Designing a minibinder against a Streptomyces CdiI immunity domain protein

The target is a CdiI immunity protein domain-containing protein from Streptomyces, and the sequence used here may be just one domain of it.

Target sequence: MHDPAAEHGETVFDFGVTALGASFHGDWVLDAQDELDHVRTYLGTEGDPAGLVLLIEDLLRLRDSGLDDDELAVLWHATDPPLGGAPVIRGAARTWLDRLLAVVVPSARARGASEASCTTYVPCAGDGTTTSADIDADAGTAGHRRLMPEVVELIALLDPRAEGHEPVDAVRGALVRCAETVCPELAFRFLLHAANGFWSRLTPETFGRLERVSAAFGHGPHVVDAVRYLVD

Starting minibinder, 86 residues: GSLSEEQLEEVEAILREMEVYLQGNPRALELLEEALEDVRANSGDKEAVLEVIKDLFHALFDVGADMTPSDPKHYAARLLPAIYTN

Modelled complex:
């Protein structure tokens, strides 16, 4: 665990856009004028620009994606805990992503993030075609494409015990679209939030598969621990 | 591994925050108190403490406890660092 990026993940249970969405749970309105005021406070809890860069990358991937506003809203709402208060963004999801970027990017830049890290990302969804460039970029984000089929299988294993903010079939559909056309690693993090929101039943076997995929994405050991309590 | 006294006190404090949200559910309050006793009784084994906490969350779900704003994911995010960090 000596990768500089992984040092922030040793006790980290979430990061990026999924952590932002989940931050709206509970009593956030008591301390914020509006949703963007909450976001600014949330950004102040990040001590290192690396966490903000991960958030920016998620936002850019979603904004640039071919997902429609309903699919994006379903993904955003899946980050919200069952009794949370995340903004309802149906019909306006890309505008919301632009508003988030307008706040997050200046904050990251003020804390030392480079312009390149705030405007670019490595594409990690693909059509299944492998090239020598794909092989050479196999470490890190580009290698995430090989995990897409397992992520899709795990999405199909969602087994709700409770109602979520969106119907489970809509969530499964948006997750599969995210895994196939945006980023399998991001879809995996949305999947963990969806599992939490639905109180999804997890067998020890399914949890073991989640652990292996998370490790293969390079996550610290605690990302999947956020759903360990669901294991029956 | 065992929890240090500091780790144990932190775990107990986090769990006790739930009491205010469970006041309308006497069975949920009994489950929480039993879990607090079990956490202390098992403090010599971090994995056993985690099982107590998981059993508590499932029991609270089964009795329909309202854990607002303190849903299980929020508590997991606080409890796991308290158990595993120095």
């Amino acid at each position: 665990m000596h990768d500089p990026a992984a040092e922030h993940g040793e006790t980290v249970f979430d990061f990026g856009v999924t952590a932002l969405g989940a931050s709206f749970h509970g009593d956030w309105v008591l301390d914020a004028q509006d949703e963007l005021d909450h976001v600014r406070t949330y950004l102040g809890t990040e001590g290192d620009p690396a966490g903000l860069v991960l958030l920016i990358e998620d936002l850019l991937r979603l904004r640039d994606s071919g997902l429609d506003d309903d699919e994006l809203a379903v993904l955003w709402h899946a980050t919200d805990p069952p009794l949370g208060g995340a903004p309802v963004i149906r019909g306006a999801a890309r505008t919301w992503l632009d508003r988030l970027l307008a706040v997050v990017v200046p904050s990251a830049r003020a804390r030392g993030a480079s312009e390149a890290s705030c405007t670019t990302y490595v594409p990690c969804a693909g059509d299944g075609t492998t090239t020598s460039a794909d092989i050479d970029a196999d470490a890190g984000t580009a290698g995430h494409r090989r995990l897409m089929p397992e992520v899709v299988e795990l999405i199909a294993l969602l087994d709700p015990r409770a109602e979520g903010h969106e119907p489970v079939d809509a969530v499964r559909g948006a997750l599969v679209r995210c895994a196939e056309t945006v980023c399998p690693e991001l879809a995996f993090r949305f999947l963990l939030h969806a599992a939490n929101g639905f109180w999804s039943r997890l067998t020890p076997e399914t949890f073991g598969r989640l652990e292996r995929v998370s490790a293969a994405f390079g996550h610290g050991p605690h990302v999947v621990d956020a759903v360990r309590y669901l294991v029956d | 591994g065992s929890l240090s006294e500091e780790q144990l006190e932190e775990v107990e404090a986090i769990l006790r925050e739930m009491e205010v949200y469970l006041q309308g559910n006497p069975r949920a309050l009994e489950l929480l108190e039993e879990a607090l006793e079990d956490v202390r009784a098992n403090s010599g084994d971090k994995e056993a403490v985690l099982e107590v906490i998981k059993d508590l969350f499932h029991a609270l779900f089964d009795v329909g406890a309202d854990m607002t704003p303190s849903d299980p994911k929020h508590y997991a995010a606080r409890l796991l660092p308290a158990i595993y960090t120095n």

The site spans target helices carrying H193, N196, D225, A226, R228 and Y229, along with loops carrying F13, H25, P81, R161, W199, R201, H222 and V231. The binder meets it mainly through helix 3 (K54, F57, H58, F61, D62) and helix 4 (P72, K73, H74, L80, P81, Y84). Every structure and binding effect described here is computed, not measured. Each step mutates the parent, meaning the best design so far, and is compared with it.

1. H to L at position 58 is expected to hurt binding badly. In the parent, this helix 3 histidine hydrogen bonds to the backbone of target Y229, while the mutant cannot be placed reliably on the target. Leucine has no polar group to make that bond, which is a likely cause. The histidine stays.

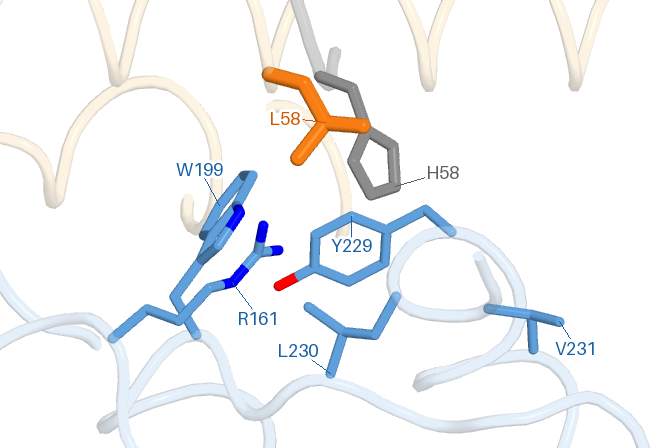
H to L at position 58, with the old side chain in gray, the new one in orange, and target R161, W199, Y229, L230 and V231 in blue. Each close-up shows one of several predicted models, with close polar atoms joined by dashes; only those that persist from model to model count as bonds in the text.

2. With A to W at position 76, predicted affinity is much higher. The alanine, on helix 4, only grazes target A226. Tryptophan lies against target A226 and Y229 and hydrogen bonds to the backbone of target D225. The indole probably fills vacant space while its NH anchors the ring. This design becomes the parent.

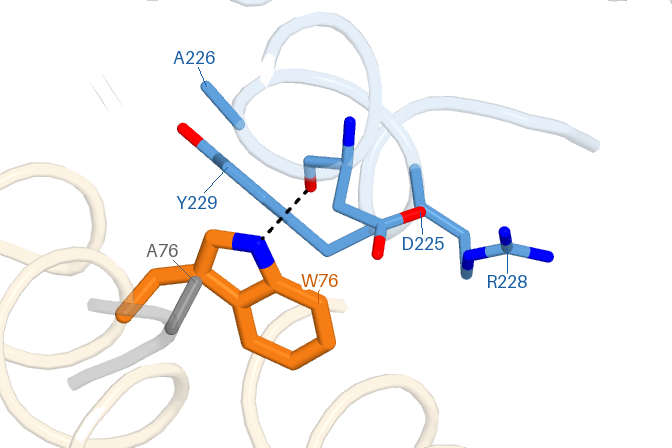
A to W at position 76, with target D225, A226, R228 and Y229.

3. H to Q at position 58, P to V at position 69 and P to W at position 81 together outperform the parent in silico. Glutamine gives up the histidine's contacts with target W199 and D232, but keeps the bond to the backbone of target Y229 and adds one to that of V231. Valine rests against target L83, which proline only brushed, and tryptophan takes over the contact with target F13. Binder F57 loses touch with target W199. The credit cannot be divided, and all three mutations carry forward.

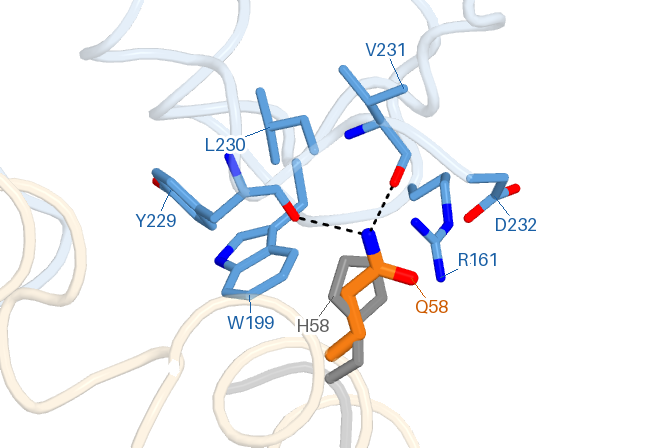
H to Q at position 58, with target W199, Y229, V231 and D232.

4. F to L at position 57, V to P at position 69 and L to I at position 80 leave predicted binding about the same. Leucine still meets target Y229, position 69 trades target L83 for a backbone hydrogen bond with target G26, and isoleucine reaches target F13 and H222 as well as D225. Binder K73, however, loses its hydrogen bond to target H193. Gains and losses may cancel, and the parent is kept.

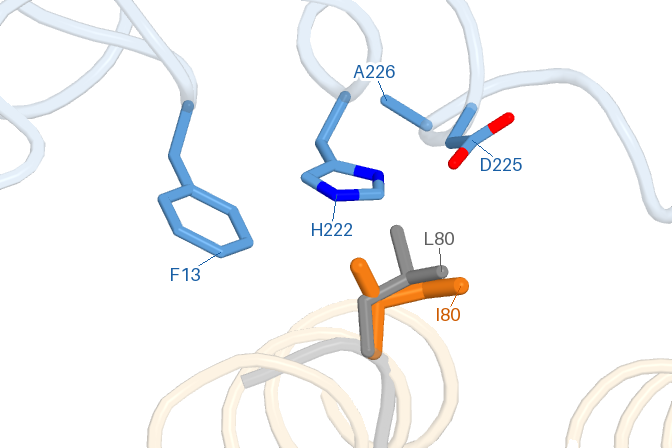
L to I at position 80, with target F13, H222, D225 and A226.

5. P to F at position 72 is expected to enhance affinity. Both residues sit against target W199, but phenylalanine plausibly offers that indole a broader nonpolar surface, and removing a proline may also suit helix 4. Elsewhere, binder Q58 gains a hydrogen bond to target R201, while binder F61 loses contact with target R161. The mutation joins the parent.

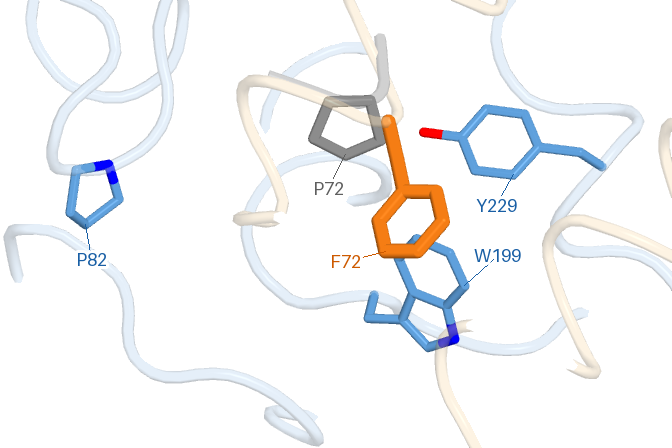
P to F at position 72, with target P82, W199 and Y229.

6. H to T at position 74 makes no real difference to predicted affinity. Threonine touches target H25 as histidine does, suggesting that a ring is unnecessary here. The hydrogen bond from binder D71 to target H25 disappears at no evident cost. The parent stays.

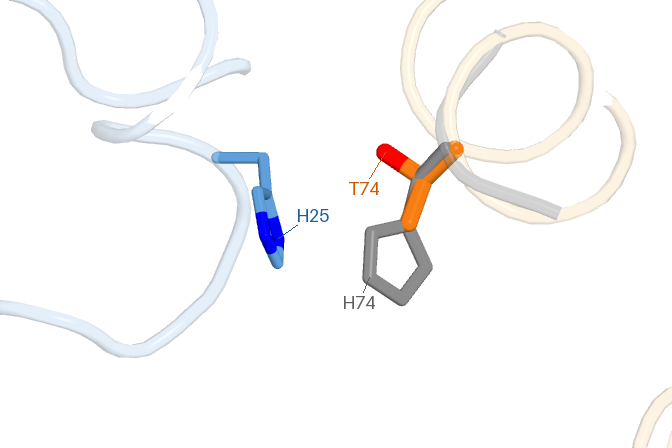
H to T at position 74, with target H25.

7. K to I at position 54 performs on a par with the parent in silico. The lysine lies along target Y229 and hydrogen bonds to the backbone of target V231. Isoleucine loses that bond but contacts target R228 as well as Y229. A new salt bridge from binder E51 to target R228 may offset this and the loss of binder Q58's bond to target R201. The mutation is not kept.

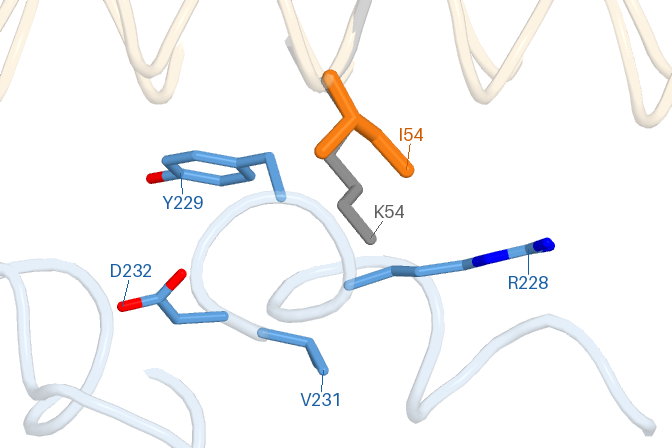
K to I at position 54, with target R228, Y229, V231 and D232.

8. L to F at position 56 is expected neither to help nor to hurt. Although this position is on helix 3, neither side chain makes lasting contact with the target, which probably explains the indifference. Leucine stays.

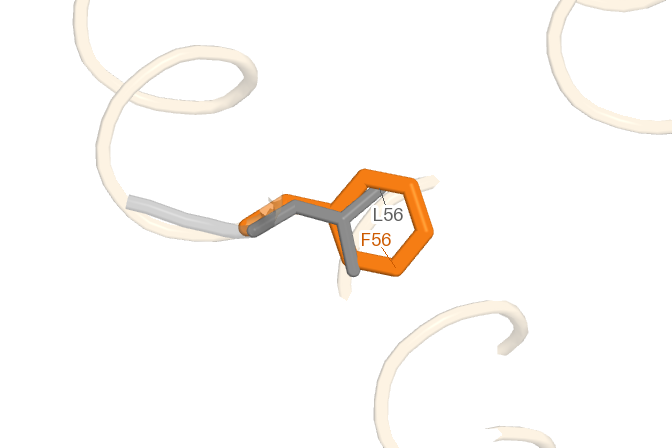
L to F at position 56, with no target residue near enough to draw.

9. After K to V at position 54, F to V at position 57 and F to L at position 72, predicted binding is essentially unchanged. Both valines touch target Y229, binder V54 also reaches target R228, and leucine holds the contact with target W199. Smaller nonpolar side chains seem able to cover these aromatics, at least in this combination. None is adopted.

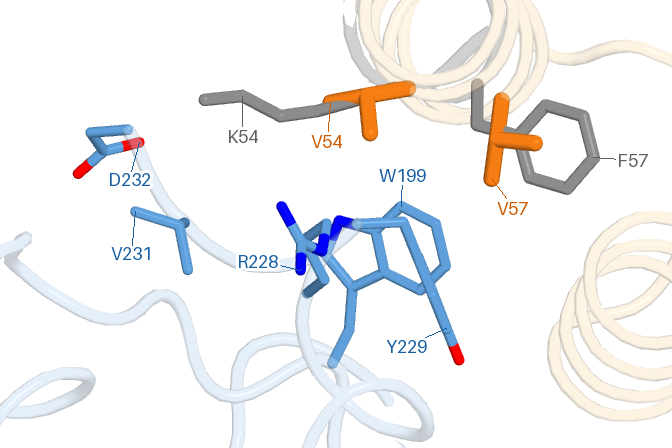
K to V at position 54 and F to V at position 57, with target W199, R228, Y229 and V231.

10. F to Q at position 72, K to M at position 73 and Y to L at position 84 make predicted binding far weaker. No trustworthy complex emerges, so only the parent's contacts offer clues. There, binder F72 covers target W199, binder K73 hydrogen bonds to target H193 and the backbone of target T79, and binder Y84 leans on target F13 and H222. Methionine cannot donate those bonds, and the other mutations remove aromatic surface. Any of them could be responsible, and all are dropped.

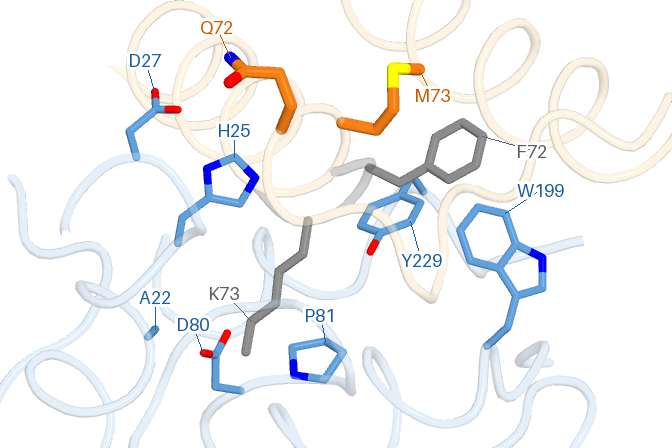
K to M at position 73 and F to Q at position 72, laid onto the parent's pose, with target H25, D80, P81, W199 and Y229.

11. K to R at position 54 leaves predicted affinity level. Arginine preserves the charge and the contact with target Y229, but not the bond to the backbone of target V231, so that bond again looks dispensable. The parent is unchanged.

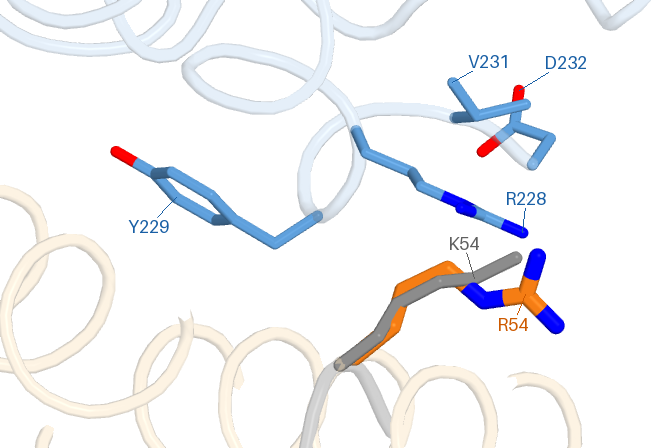
K to R at position 54, with target R228, Y229, V231 and D232.

12. K to E at position 54 roughly matches the parent in silico. Glutamate stays against target Y229 and forms a salt bridge with target R228. Meanwhile, binder Q58 exchanges its hydrogen bonds to target R201 and V231 for one to target R161. The polar network apparently rearranges around the reversed charge with no net benefit, and lysine remains.

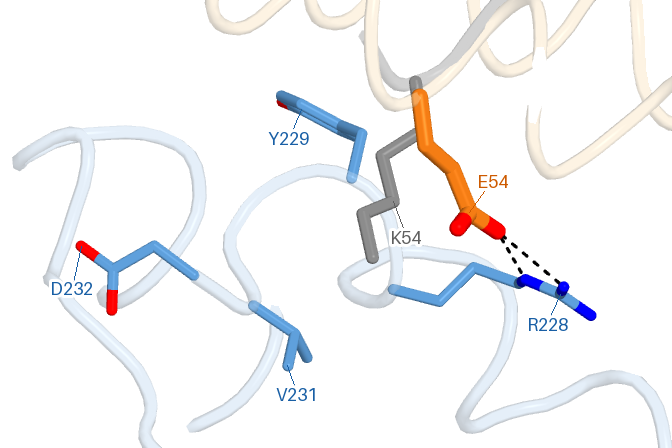
K to E at position 54, with target R228, Y229, V231 and D232.

13. K to Y at position 54, D to G at position 71 and Y to F at position 84 are expected to reduce affinity sharply. Tyrosine retains the lysine's contacts with target Y229 and V231, though binder Q58 loses its own bond to target V231. Glycine gives up the hydrogen bond to target H25, and phenylalanine keeps target H222 but loses target F13. Those hydrogen bonds also vanish harmlessly in steps 6 and 12, so glycine loosening helix 4, bulk at position 54 or a poorer fit at position 84 may matter more. The set is discarded.

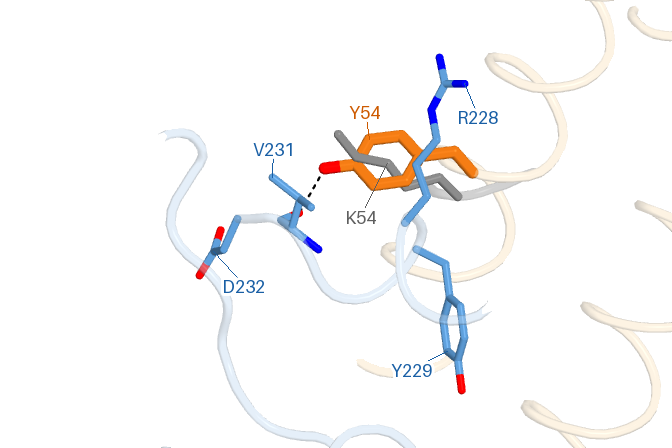
K to Y at position 54, with target R228, Y229, V231 and D232.

14. With F to Y at position 61, predicted binding holds steady. Either ring rests on target W199, and the added hydroxyl finds no steady hydrogen bond partner on the target. Phenylalanine is retained.

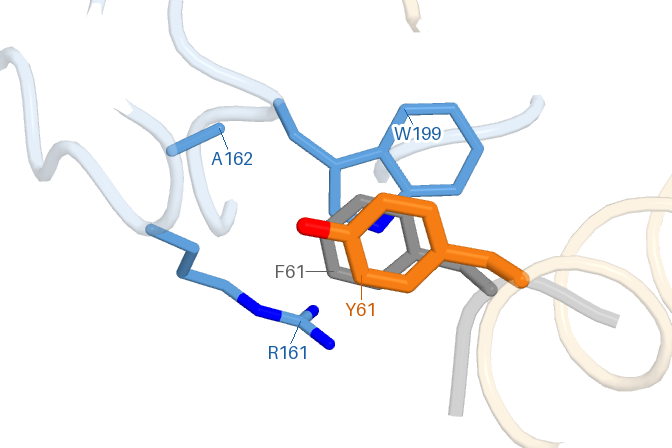
F to Y at position 61, with target R161, A162 and W199.

15. K to H at position 54 has no clear effect on predicted affinity. Histidine reproduces both the contact with target Y229 and the bond to the backbone of target V231. Binder Q58 loses its bonds to target R201 and V231, while binder F61 regains target R161, perhaps in compensation. The parent stands.

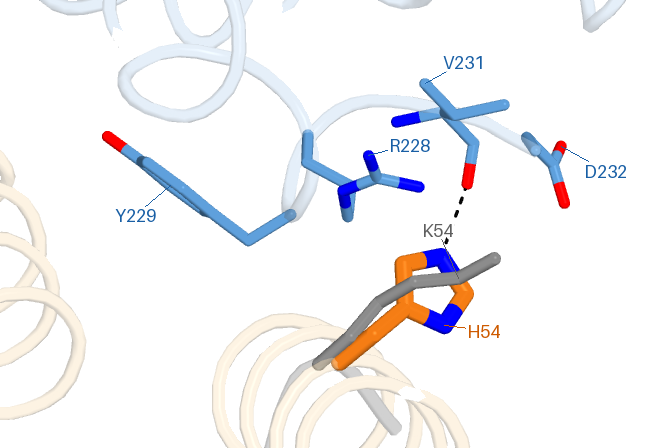
K to H at position 54, with target R228, Y229, V231 and D232.

16. K to F at position 54 underperforms in silico. Phenylalanine touches target Y229 but cannot bond to target V231, and binder Q58 loses its bond there too. Such losses are tolerated in other steps. More telling is that binder F57 comes away from target Y229, which suggests that the six-membered ring crowds its neighbor. That would also fit the tyrosine in step 13. The mutation is rejected.

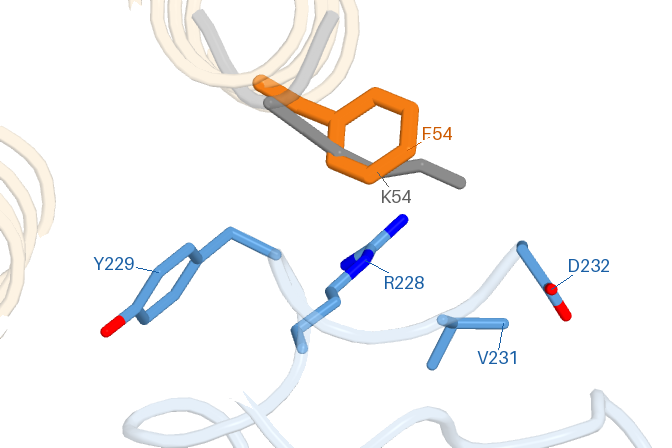
K to F at position 54, with target R228, Y229, V231 and D232.

The best design is the parent from step 5, carrying Q58, V69, F72, W76 and W81. Its predicted binding is much stronger than that of the starting design, and its interface is modelled with confidence.

Final sequence: GSLSEEQLEEVEAILREMEVYLQGNPRALELLEEALEDVRANSGDKEAVLEVIKDLFQALFDVGADMTVSDFKHYWARLLWAIYTN

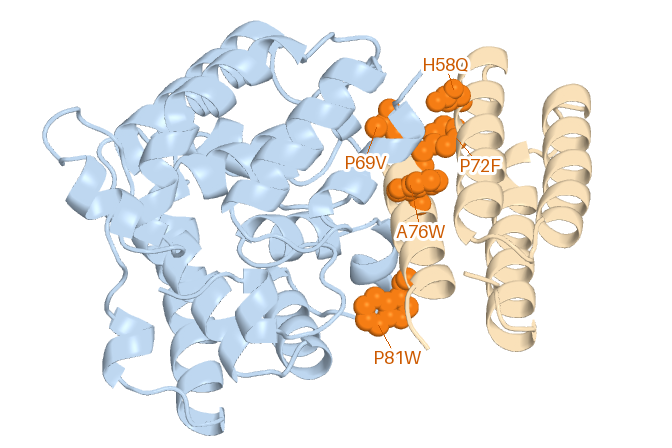
The whole final complex, with the target in pale blue, the binder in pale orange and the side chains that differ from the start as orange spheres.

The predictions favor a binder that covers the target's aromatic residues and hydrogen bonds to the backbone beside them. The clearest gains come from tryptophan at position 76, against target A226 and Y229, and phenylalanine at position 72, against target W199, where leucine may also serve. Position 58 appears to need a polar side chain, glutamine or histidine, that reaches the backbone of target Y229. Binder V69 and W81 are supported only as part of a group. Binder D71, K73 and Y84 are prudent to keep, although their replacements also come only in groups.

Position 54 accepts charged or aliphatic side chains and histidine without predicted gain, and positions 56, 57, 61, 74 and 80 tolerate the substitutions tried. The predictions argue against leucine at position 58, phenylalanine and possibly tyrosine at position 54, and combinations that strip helix 4 of its hydrogen bonds and aromatic contacts.